How do you grip a surface that mixes greasy side chains with charged ones? The site on this target, a nuclear transport factor 2 family protein from Pseudonocardiaceae, combines loops carrying prolines and arginines with strand residues and a largely nonpolar stretch of helix. A binder has to cover the carbon without stranding polar groups away from water.

The target sequence: MTATPREVAHRLVEGISEQRWAELPDLYAEDTVVEQPFNPRPAVLRGRGDLAAHFAAAADRPLRVKAKNVVVHETTDPEVVVMEYDYDVDAQGRTGTVGNVLVLRVRDGRIVSSRDYHDHGAIAAIVAG

The starting design, a 90-residue helical minibinder: SSRRERQRRYRRIGRQLIKLLIDLRAQGKTVNEIFSAGIEFMESQPKDVHPVLGAVAYGFIMFFGSDLSNAEIAAELEEINDEAVEAADQ

The predicted pose of the binder on its target:
Amino acid sequence: MTATPREVAHRLVEGISEQRWAELPDLYAEDTVVEQPFNPRPAVLRGRGDLAAHFAAAADRPLRVKAKNVVVHETTDPEVVVMEYDYDVDAQGRTGTVGNVLVLRVRDGRIVSSRDYHDHGAIAAIVAG
Amino acid sequence: SSRRERQRRYRRIGRQLIKLLIDLRAQGKTVNEIFSAGIEFMESQPKDVHPVLGAVAYGFIMFFGSDLSNAEIAAELEEINDEAVEAADQ
């Protein structure tokens, strides 16, 4: 059975929280497009290969994140869900909680596009202590 | 004015952190070793400059492992430093 957009959204944040970085690219379509609209240094990730590199880099970062308070909103477009969640951030003992919103388009059980709204300034403030 | 003097100090200290992080990357240190050195540097500084240093350190983490050169990363961190200095005195 093909995973629904809601199921894919949950698998994404569960995999991140459990640090299953090598498995996460498989949630994405081969030609996926992922953006971070609030990133002051914006970059677009194109294709599963870019996602694999992205998640491999996350595995090595001195930041750990765990998702909590996950809420998935279905929309009138059956392919599109909006996911709200918090990250508990731990940057080598500097801790705090930041909010996130992702807008995911899922087709045939894979993420074909994503707009990832992270609070980069709040994370920088946690690092600052 | 004391604001301009404070901004010059913040910018200078931020640049010191940038140089530390980039020099260690050039030496092939791991991102964890570099981040730990950055935290130690931040802890040695007055707290009023910590928001600037946190922005620089976080920016470095996000560029680490990229295909950018050390010079390109340093340039990006200089822009982050300048923005954070302006924001810190608001």
């Amino acid at each position: 059975m093909t995973a629904t957009p809601r199921e894919v959204a949950h698998r994404l944040v569960e995999g991140i929280s459990e640090q299953r970085w090598a498995e996460l690219p498989d949630l994405y379509a081969e030609d996926t497009v992922v953006e971070q609209p609030f990133n002051p240094r914006p970059a677009v990730l194109r294709g599963r290969g870019d996602l694999a590199a992205h998640f491999a880099a996350a595995a090595d970062r001195p930041l750990r994140v765990k998702a909590k308070n996950v809420v998935v909103h279905e929309t009138t477009d059956p392919e599109v869900v909006v996911m709200e969640y918090d990250y508990d951030v731990d940057a080598q003992g500097r801790t705090g909680t930041v909010g996130n919103v992702l807008v995911l388009r899922v087709r045939d059980g894979r993420i074909v596009s994503s707009r990832d709204y992270h609070d980069h300034g709040a994370i920088a403030a946690i690092v600052a202590g | 004015s004391s604001r301009r003097e404070r901004q010059r100090r913040y910018r200078r200290i931020g640049r010191q952190l940038i140089k530390l992080l980039i020099d260690l990357r050039a030496q092939g240190k791991t991102v964890n070793e570099i981040f730990s050195a950055g935290i130690e540097f931040m802890e040695s500084q007055p707290k009023d400059v910590h928001p600037v240093l946190g922005a620089v350190a976080y920016g470095f983490i996000m560029f680490f492992g990229s295909d950018l050169s050390n010079a390109e990363i340093a340039a990006e961190l200089e822009e982050i430093n300048d923005e954070a200095v302006e924001a810190a005195d608001q």

Every structure and binding outcome here is a computer prediction, with nothing measured. Each variant mutates the parent, the best binder so far.

## Glutamine at 42

After M42Q, does the binder hold the target more or less avidly? Much less, the model predicts. M42, on the binder's second helix, packs against target A128. Glutamine keeps that contact and adds hydrogen bonds to target R94 and the A128 backbone, while binder S36 loses its bond to target Q92. The new bonds may not repay the cost of taking an amide out of water.

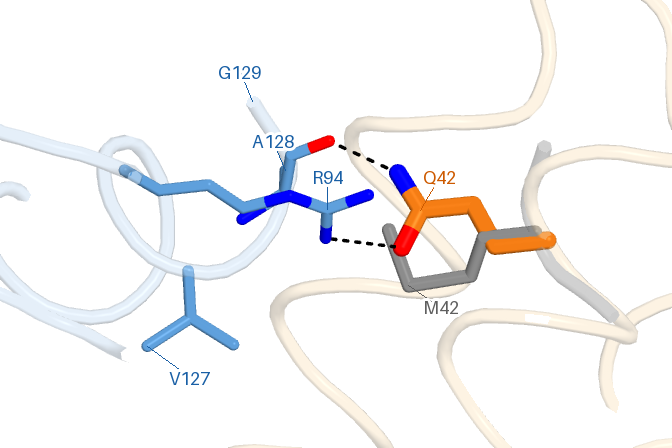
M42Q near target R94, V127 and A128, with the old side chain gray, the new one orange and target residues blue. Dashes in these pictures mark polar contacts in a single prediction; the description keeps to bonds found in a majority of the models.

## Serine at 32, glutamine at 42

What is N32S+M42Q likely to do to binding? Likely diminish it sharply. On helix 2, N32 packs on target P62 and hydrogen-bonds to Q92, but the shorter serine only grazes them. Q42 bonds to the backbone of target V127 and A128. Since M42Q alone already fares badly, serine's share of the loss is unclear.

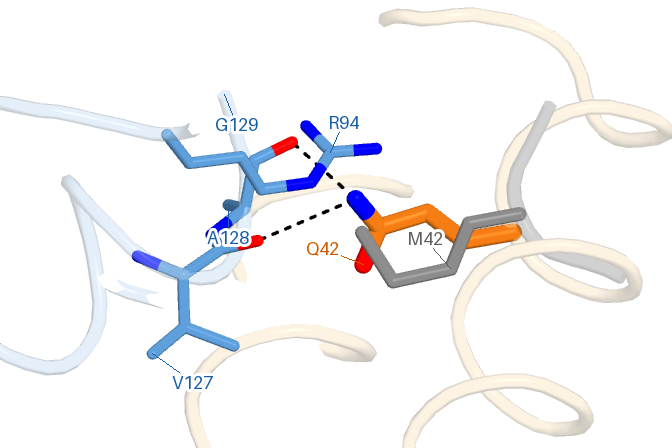
M42Q beside target R94, V127 and A128.

## Two mutations on helix 3

Is A55T+M62E worth making? Probably, yes: a gain in binding is predicted. Position 55 brushes target A124 both before and after. M62 packs on target R61, whereas glutamate just skims target N39, and binder E83 loses its salt bridge to target R41. An acid might suit this arginine-rich neighborhood, but the contacts don't explain the gain, and neither mutation can be credited alone. The pair becomes part of the parent.

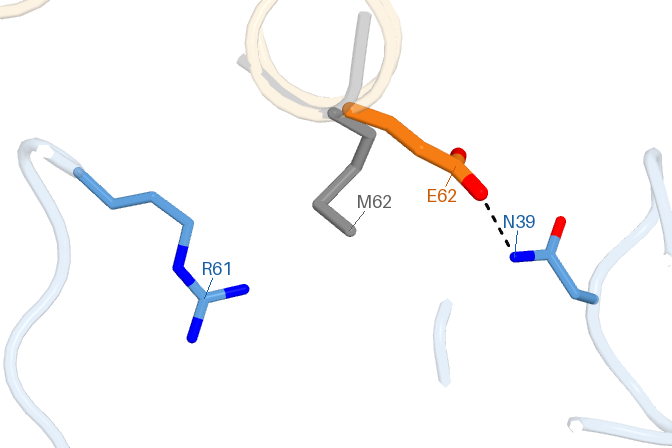
M62E with target N39 and R61.

## Position 42 in a new setting

With that pair in place, does M42Q make binding more or less avid? Far less, by the prediction. Glutamine again adds hydrogen bonds to target R94 and the A128 backbone. Binder N32 loses a bond to the target's D60 backbone, and binder I61 leaves target L63. A loss in both backgrounds suggests that this spot prefers methionine's flexible, nonpolar chain.

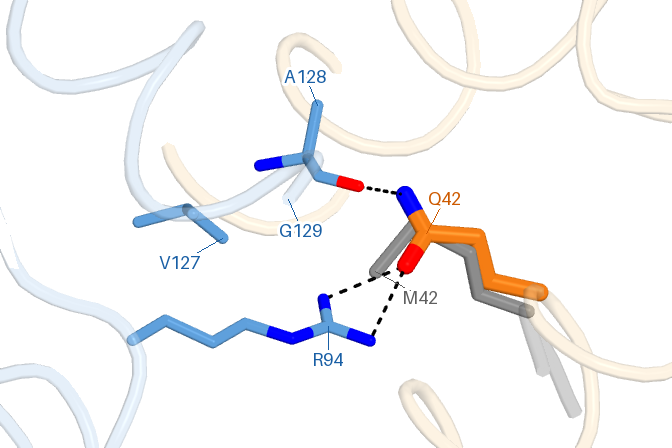
M42Q and target R94, V127 and A128.

## Threonine at 58

What should Y58T do to binding? Likely weaken it greatly. From helix 3, the tyrosine ring spans target L63, H120, I123 and A124. Threonine reaches only A124, probably leaving much of that patch uncovered. Binder E83 regains its salt bridge to target R41, but N32 loses its bond to target D60.

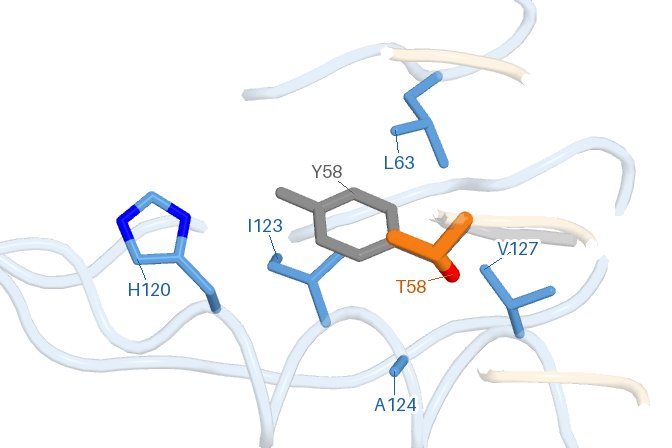
Y58T among target L63, H120, I123, A124 and V127.

## Tryptophan at 35

Would F35W be worth it? Probably not, as binding is predicted to fall steeply. F35, on helix 2, nestles among target P62, A91, Q92 and V127. Tryptophan gives up A91, while binder N32 and M42 lose their packing on target P62 and A128. The larger ring may prop its neighbors away from the surface.

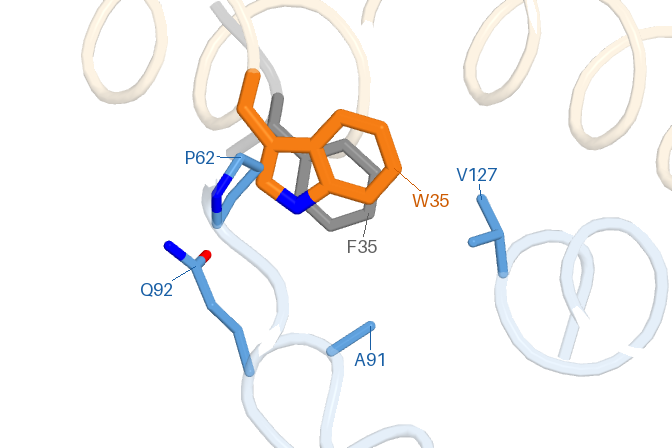
F35W with target P62, A91, Q92 and V127.

## Leucine at 50

After H50L, is the binder more or less avid? Much less, the calculation suggests. Either side chain at this helix 3 position makes only glancing contact with target A128, so local contacts explain little. The effect may be indirect, since binder M42 comes off A128 and N32 loses its bond to the target's D60 backbone.

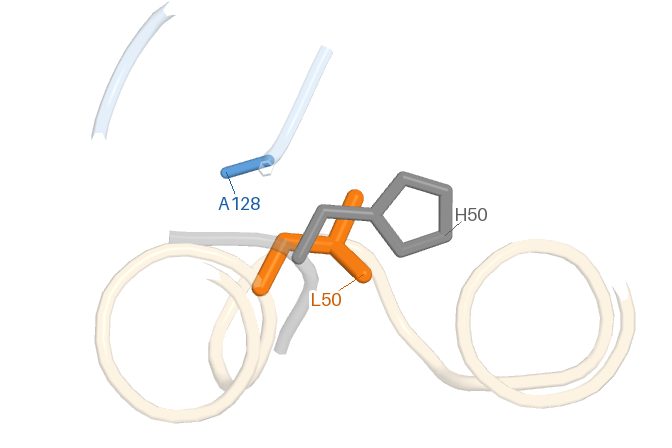
H50L next to target A128.

## Isoleucine at 58

How is Y58I likely to affect binding? A large drop is expected. Isoleucine keeps target I123 and A124 and adds V127, but misses L63 and H120. New contacts from binder M42 and H50 to the same target helix don't rescue it. Taken with threonine, this suggests that position 58 needs the reach of a broad ring as well as hydrophobicity.

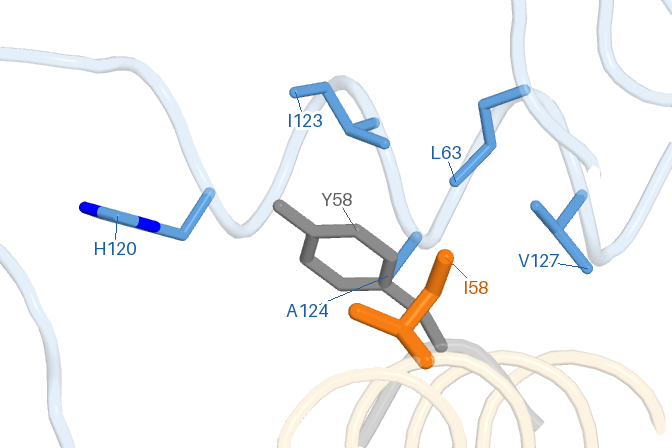
Y58I among target L63, H120, I123, A124 and V127.

## Leucine at 39

Is I39L worth a try? Probably, yes, since binding is predicted to improve. Both isomers pack from helix 2 against target R94, whose side chain has a nonpolar stem. Leucine branches farther from the backbone and generally suits helices better, so it may settle more comfortably. Binder E83 also recovers its salt bridge to target R41. L39 joins the parent.

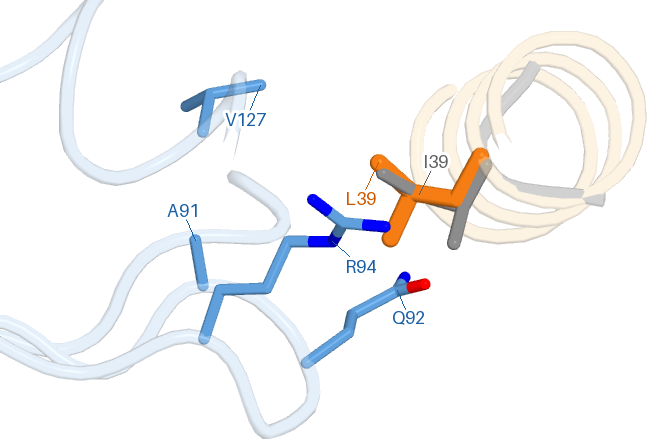
I39L near target A91, Q92, R94 and V127.

## Valine at 54

Does G54V make the binder more or less avid? Far less, in the model. G54, on helix 3, lies in light contact with target A124, V127 and A128. With valine, the binder adopts a different pose, placing V54 against target H73 and V82. The original arrangement probably has no room for a branched side chain here.

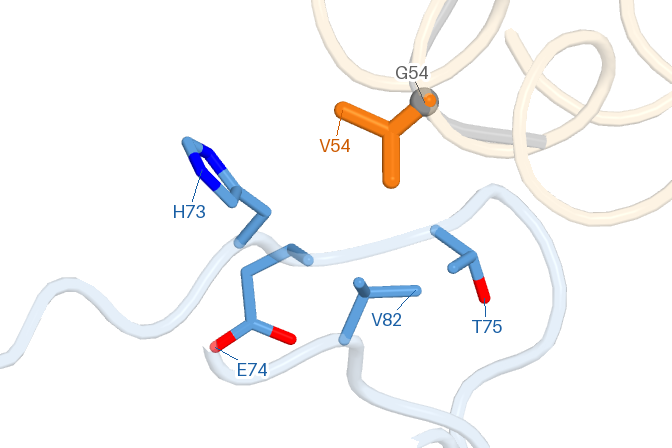
G54V with target H73, E74, T75 and V82, the old binder overlaid on the new pose.

## Tryptophan at 59

What is G59W likely to do to binding? Likely enhance it. This helix 3 glycine has no consistent contact with the target, while tryptophan packs against target N39, P40 and H120. Proline and histidine rings make good partners for a flat indole, which appears to fill unused space. Binder V31 loses contact with target D60, but W59 is carried forward.

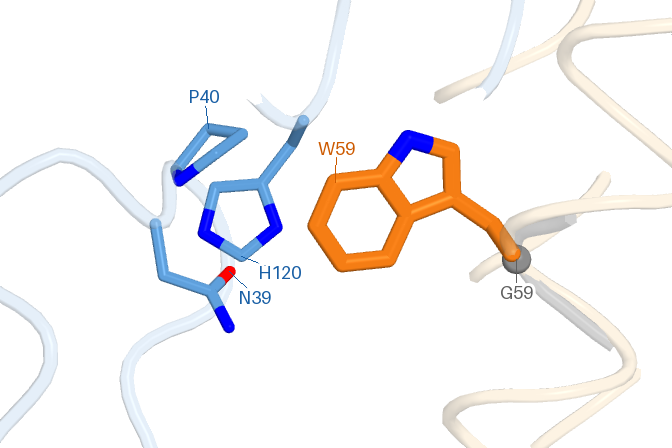
G59W with target N39, P40 and H120.

## Histidine at 83

Is E83H worthwhile? Not for binding, where no real change is expected. The helix 4 glutamate pairs with target R41, and histidine finds no lasting partner. Binder E79 and I80 also let go of R41, while binder L68 packs against it. The arginine seems able to change partners at little cost. The parent keeps E83.

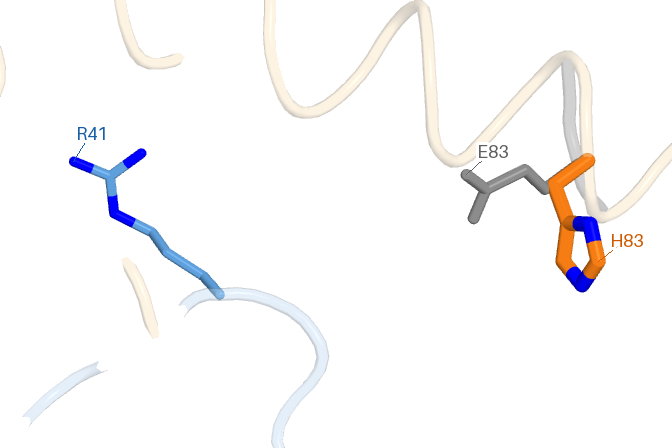
E83H and target R41.

## Aspartate at 54, asparagine at 58

After G54D+Y58N, is binding more or less avid? It is predicted to be far weaker, and no reliable pose emerges. These mutations put a charge close to target A124, V127 and A128, and remove a ring that packs broadly and hydrogen-bonds to target H120 in this parent. Either could be costly, and the pair cannot tell us which matters more.

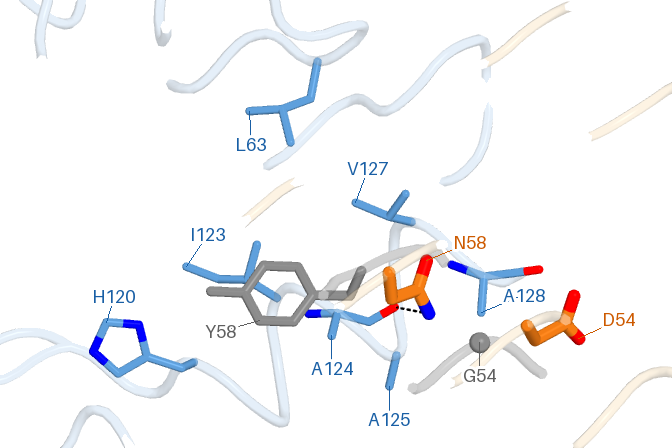
G54D+Y58N with target L63, H120, I123, A124, V127 and A128.

## Tryptophan at 57

What might A57W do to binding? Likely reduce it a great deal. The helix 3 alanine just brushes target V127. Tryptophan packs against it, but binder F35 loses its own hold on V127, and N32 loses its packing on target P62 and its backbone bond to Q92. Unlike at 59, the added bulk seems to compete with existing contacts.

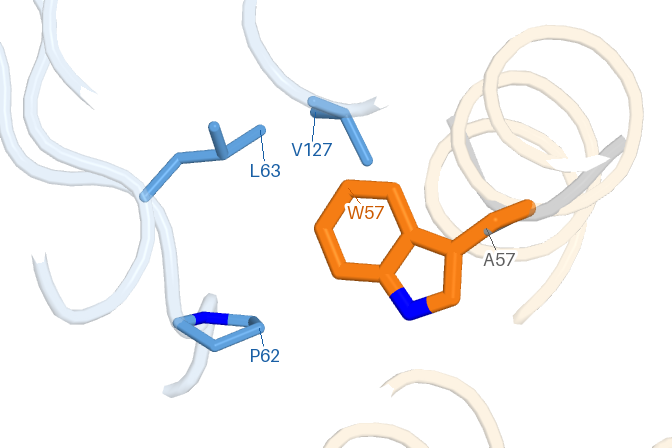
A57W near target P62, L63 and V127.

## Proline at 31

Would V31P pay off? Not in binding, which is predicted to stay about level. Valine packs on target P62, and proline rests against target D60 instead. Proline often disrupts helices, but this position is near the start of helix 2, where it is more easily accommodated. V31 stays.

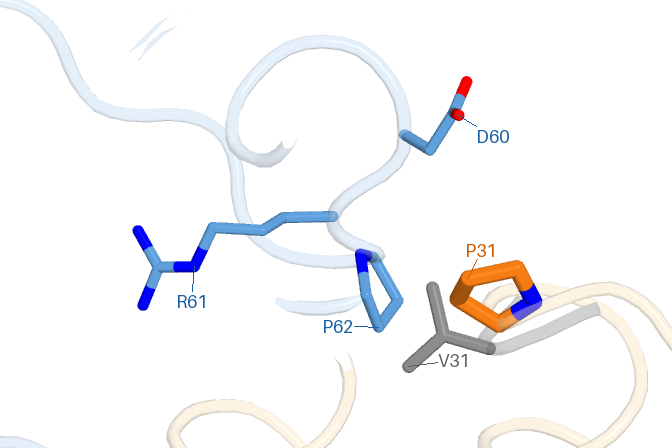
V31P beside target D60, R61 and P62.

## Glutamine at 32

Does N32Q leave the binder more or less avid? Apparently neither, as modelled binding looks unchanged. The longer amide preserves packing on target P62 and hydrogen bonds to Q92 and the D60 backbone, and also reaches the R61 backbone. That extra bond may simply replace one to water. The parent retains N32.

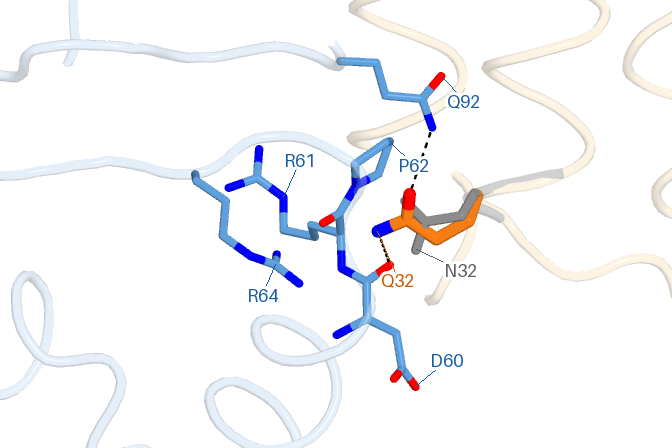
N32Q with target D60, R61, P62, R64 and Q92.

## Arginine at 35

What is the likely effect of F35R on binding? A severe loss is predicted, with no trustworthy pose. Arginine brings a charge to where phenylalanine packs among target P62, A91, Q92 and V127, a patch with no acid to balance it. Together with F35W, this suggests that both size and nonpolar character matter here.

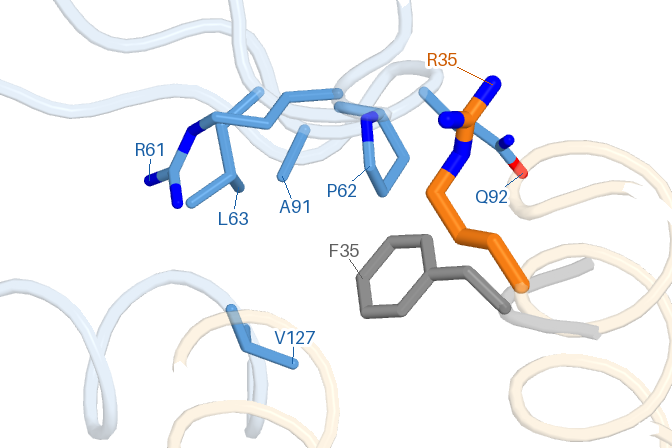
F35R overlaid on the earlier design's pose, with target P62, A91, Q92 and V127.

## Asparagine at 51

Is there anything to gain from P51N? Not for binding, where little change is expected. Proline and asparagine alike only skim target A128 from the start of helix 3, so there is probably little interface to win or lose. P51 remains.

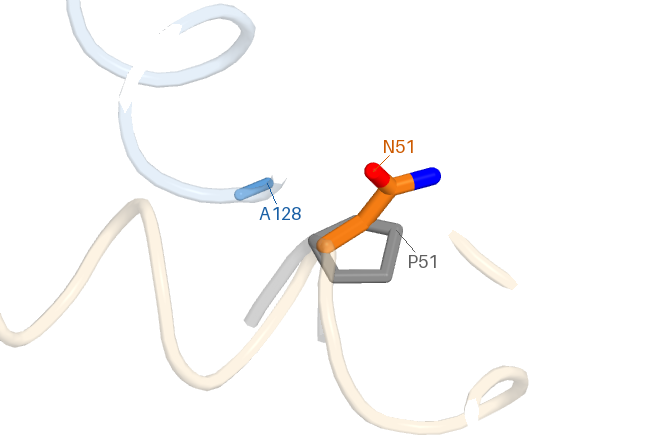
P51N near target A128.

## Histidine at 31, glutamine at 76

After V31H+E76Q, does the binder bind more or less avidly? Apparently neither, with predicted binding much the same. Histidine keeps valine's contact with target P62 and adds R61. On helix 4, glutamine turns a salt bridge with target R41 into a neutral hydrogen bond. Both positions may be tolerant, or their effects may cancel. The parent stands.

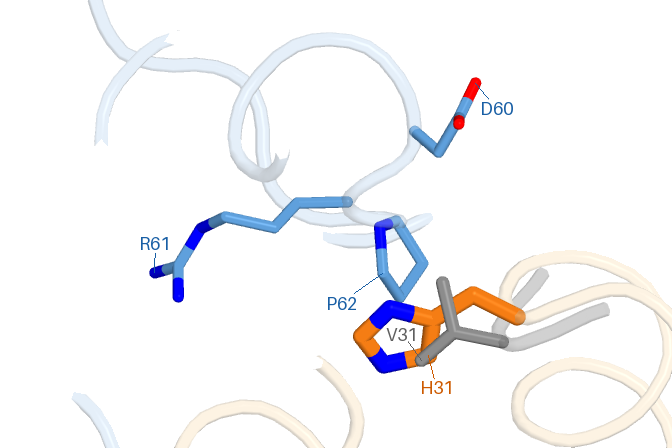
V31H with target D60, R61 and P62.

## What this target wants

The best design carries A55T+M62E+I39L+G59W. It is predicted to bind far better than the start, with a confidently modelled interface.

Its sequence: SSRRERQRRYRRIGRQLIKLLIDLRAQGKTVNEIFSAGLEFMESQPKDVHPVLGTVAYWFIEFFGSDLSNAEIAAELEEINDEAVEAADQ

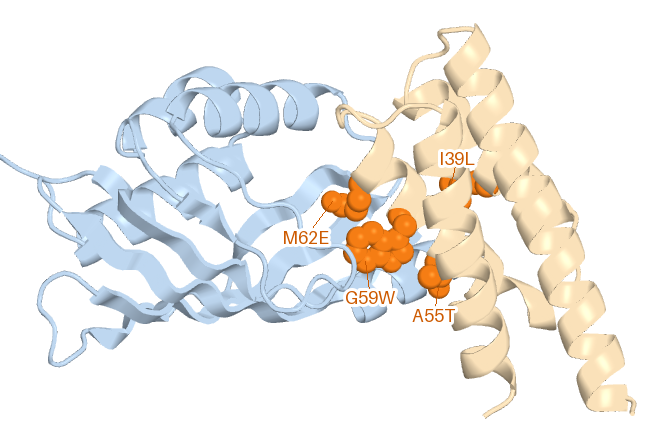
The final complex, with the target pale blue, the binder pale orange and side chains that differ from the start shown as orange spheres.

The predictions favor a closely fitted, mostly nonpolar center on binder helices 2 and 3. They want phenylalanine at 35 between target P62 and V127, tyrosine at 58 spanning target L63 and the H120 helix, and methionine at 42 against target A128. Leucine at 39 suits target R94, and tryptophan at 59 covers target N39, P40 and H120. Positions 54 and 57 seem to need small residues, and histidine is preferred to leucine at 50, for less obvious reasons.

Polar contacts surround that center. An amide at 32 bonds to target Q92 and the D60 backbone, binder E43 pairs with target R94, and the helix 4 glutamates gather around target R41. E62, favored only in combination with T55, forms a salt bridge with target R61 in the final model. Positions 31, 51, 76 and 83 appear more forgiving.

The predictions argue against shrinking the ring at 58, enlarging or charging the one at 35, and trading methionine at 42 for glutamine, even with its extra hydrogen bonds. They favor added bulk where it reaches uncovered target surface without displacing the neighbors.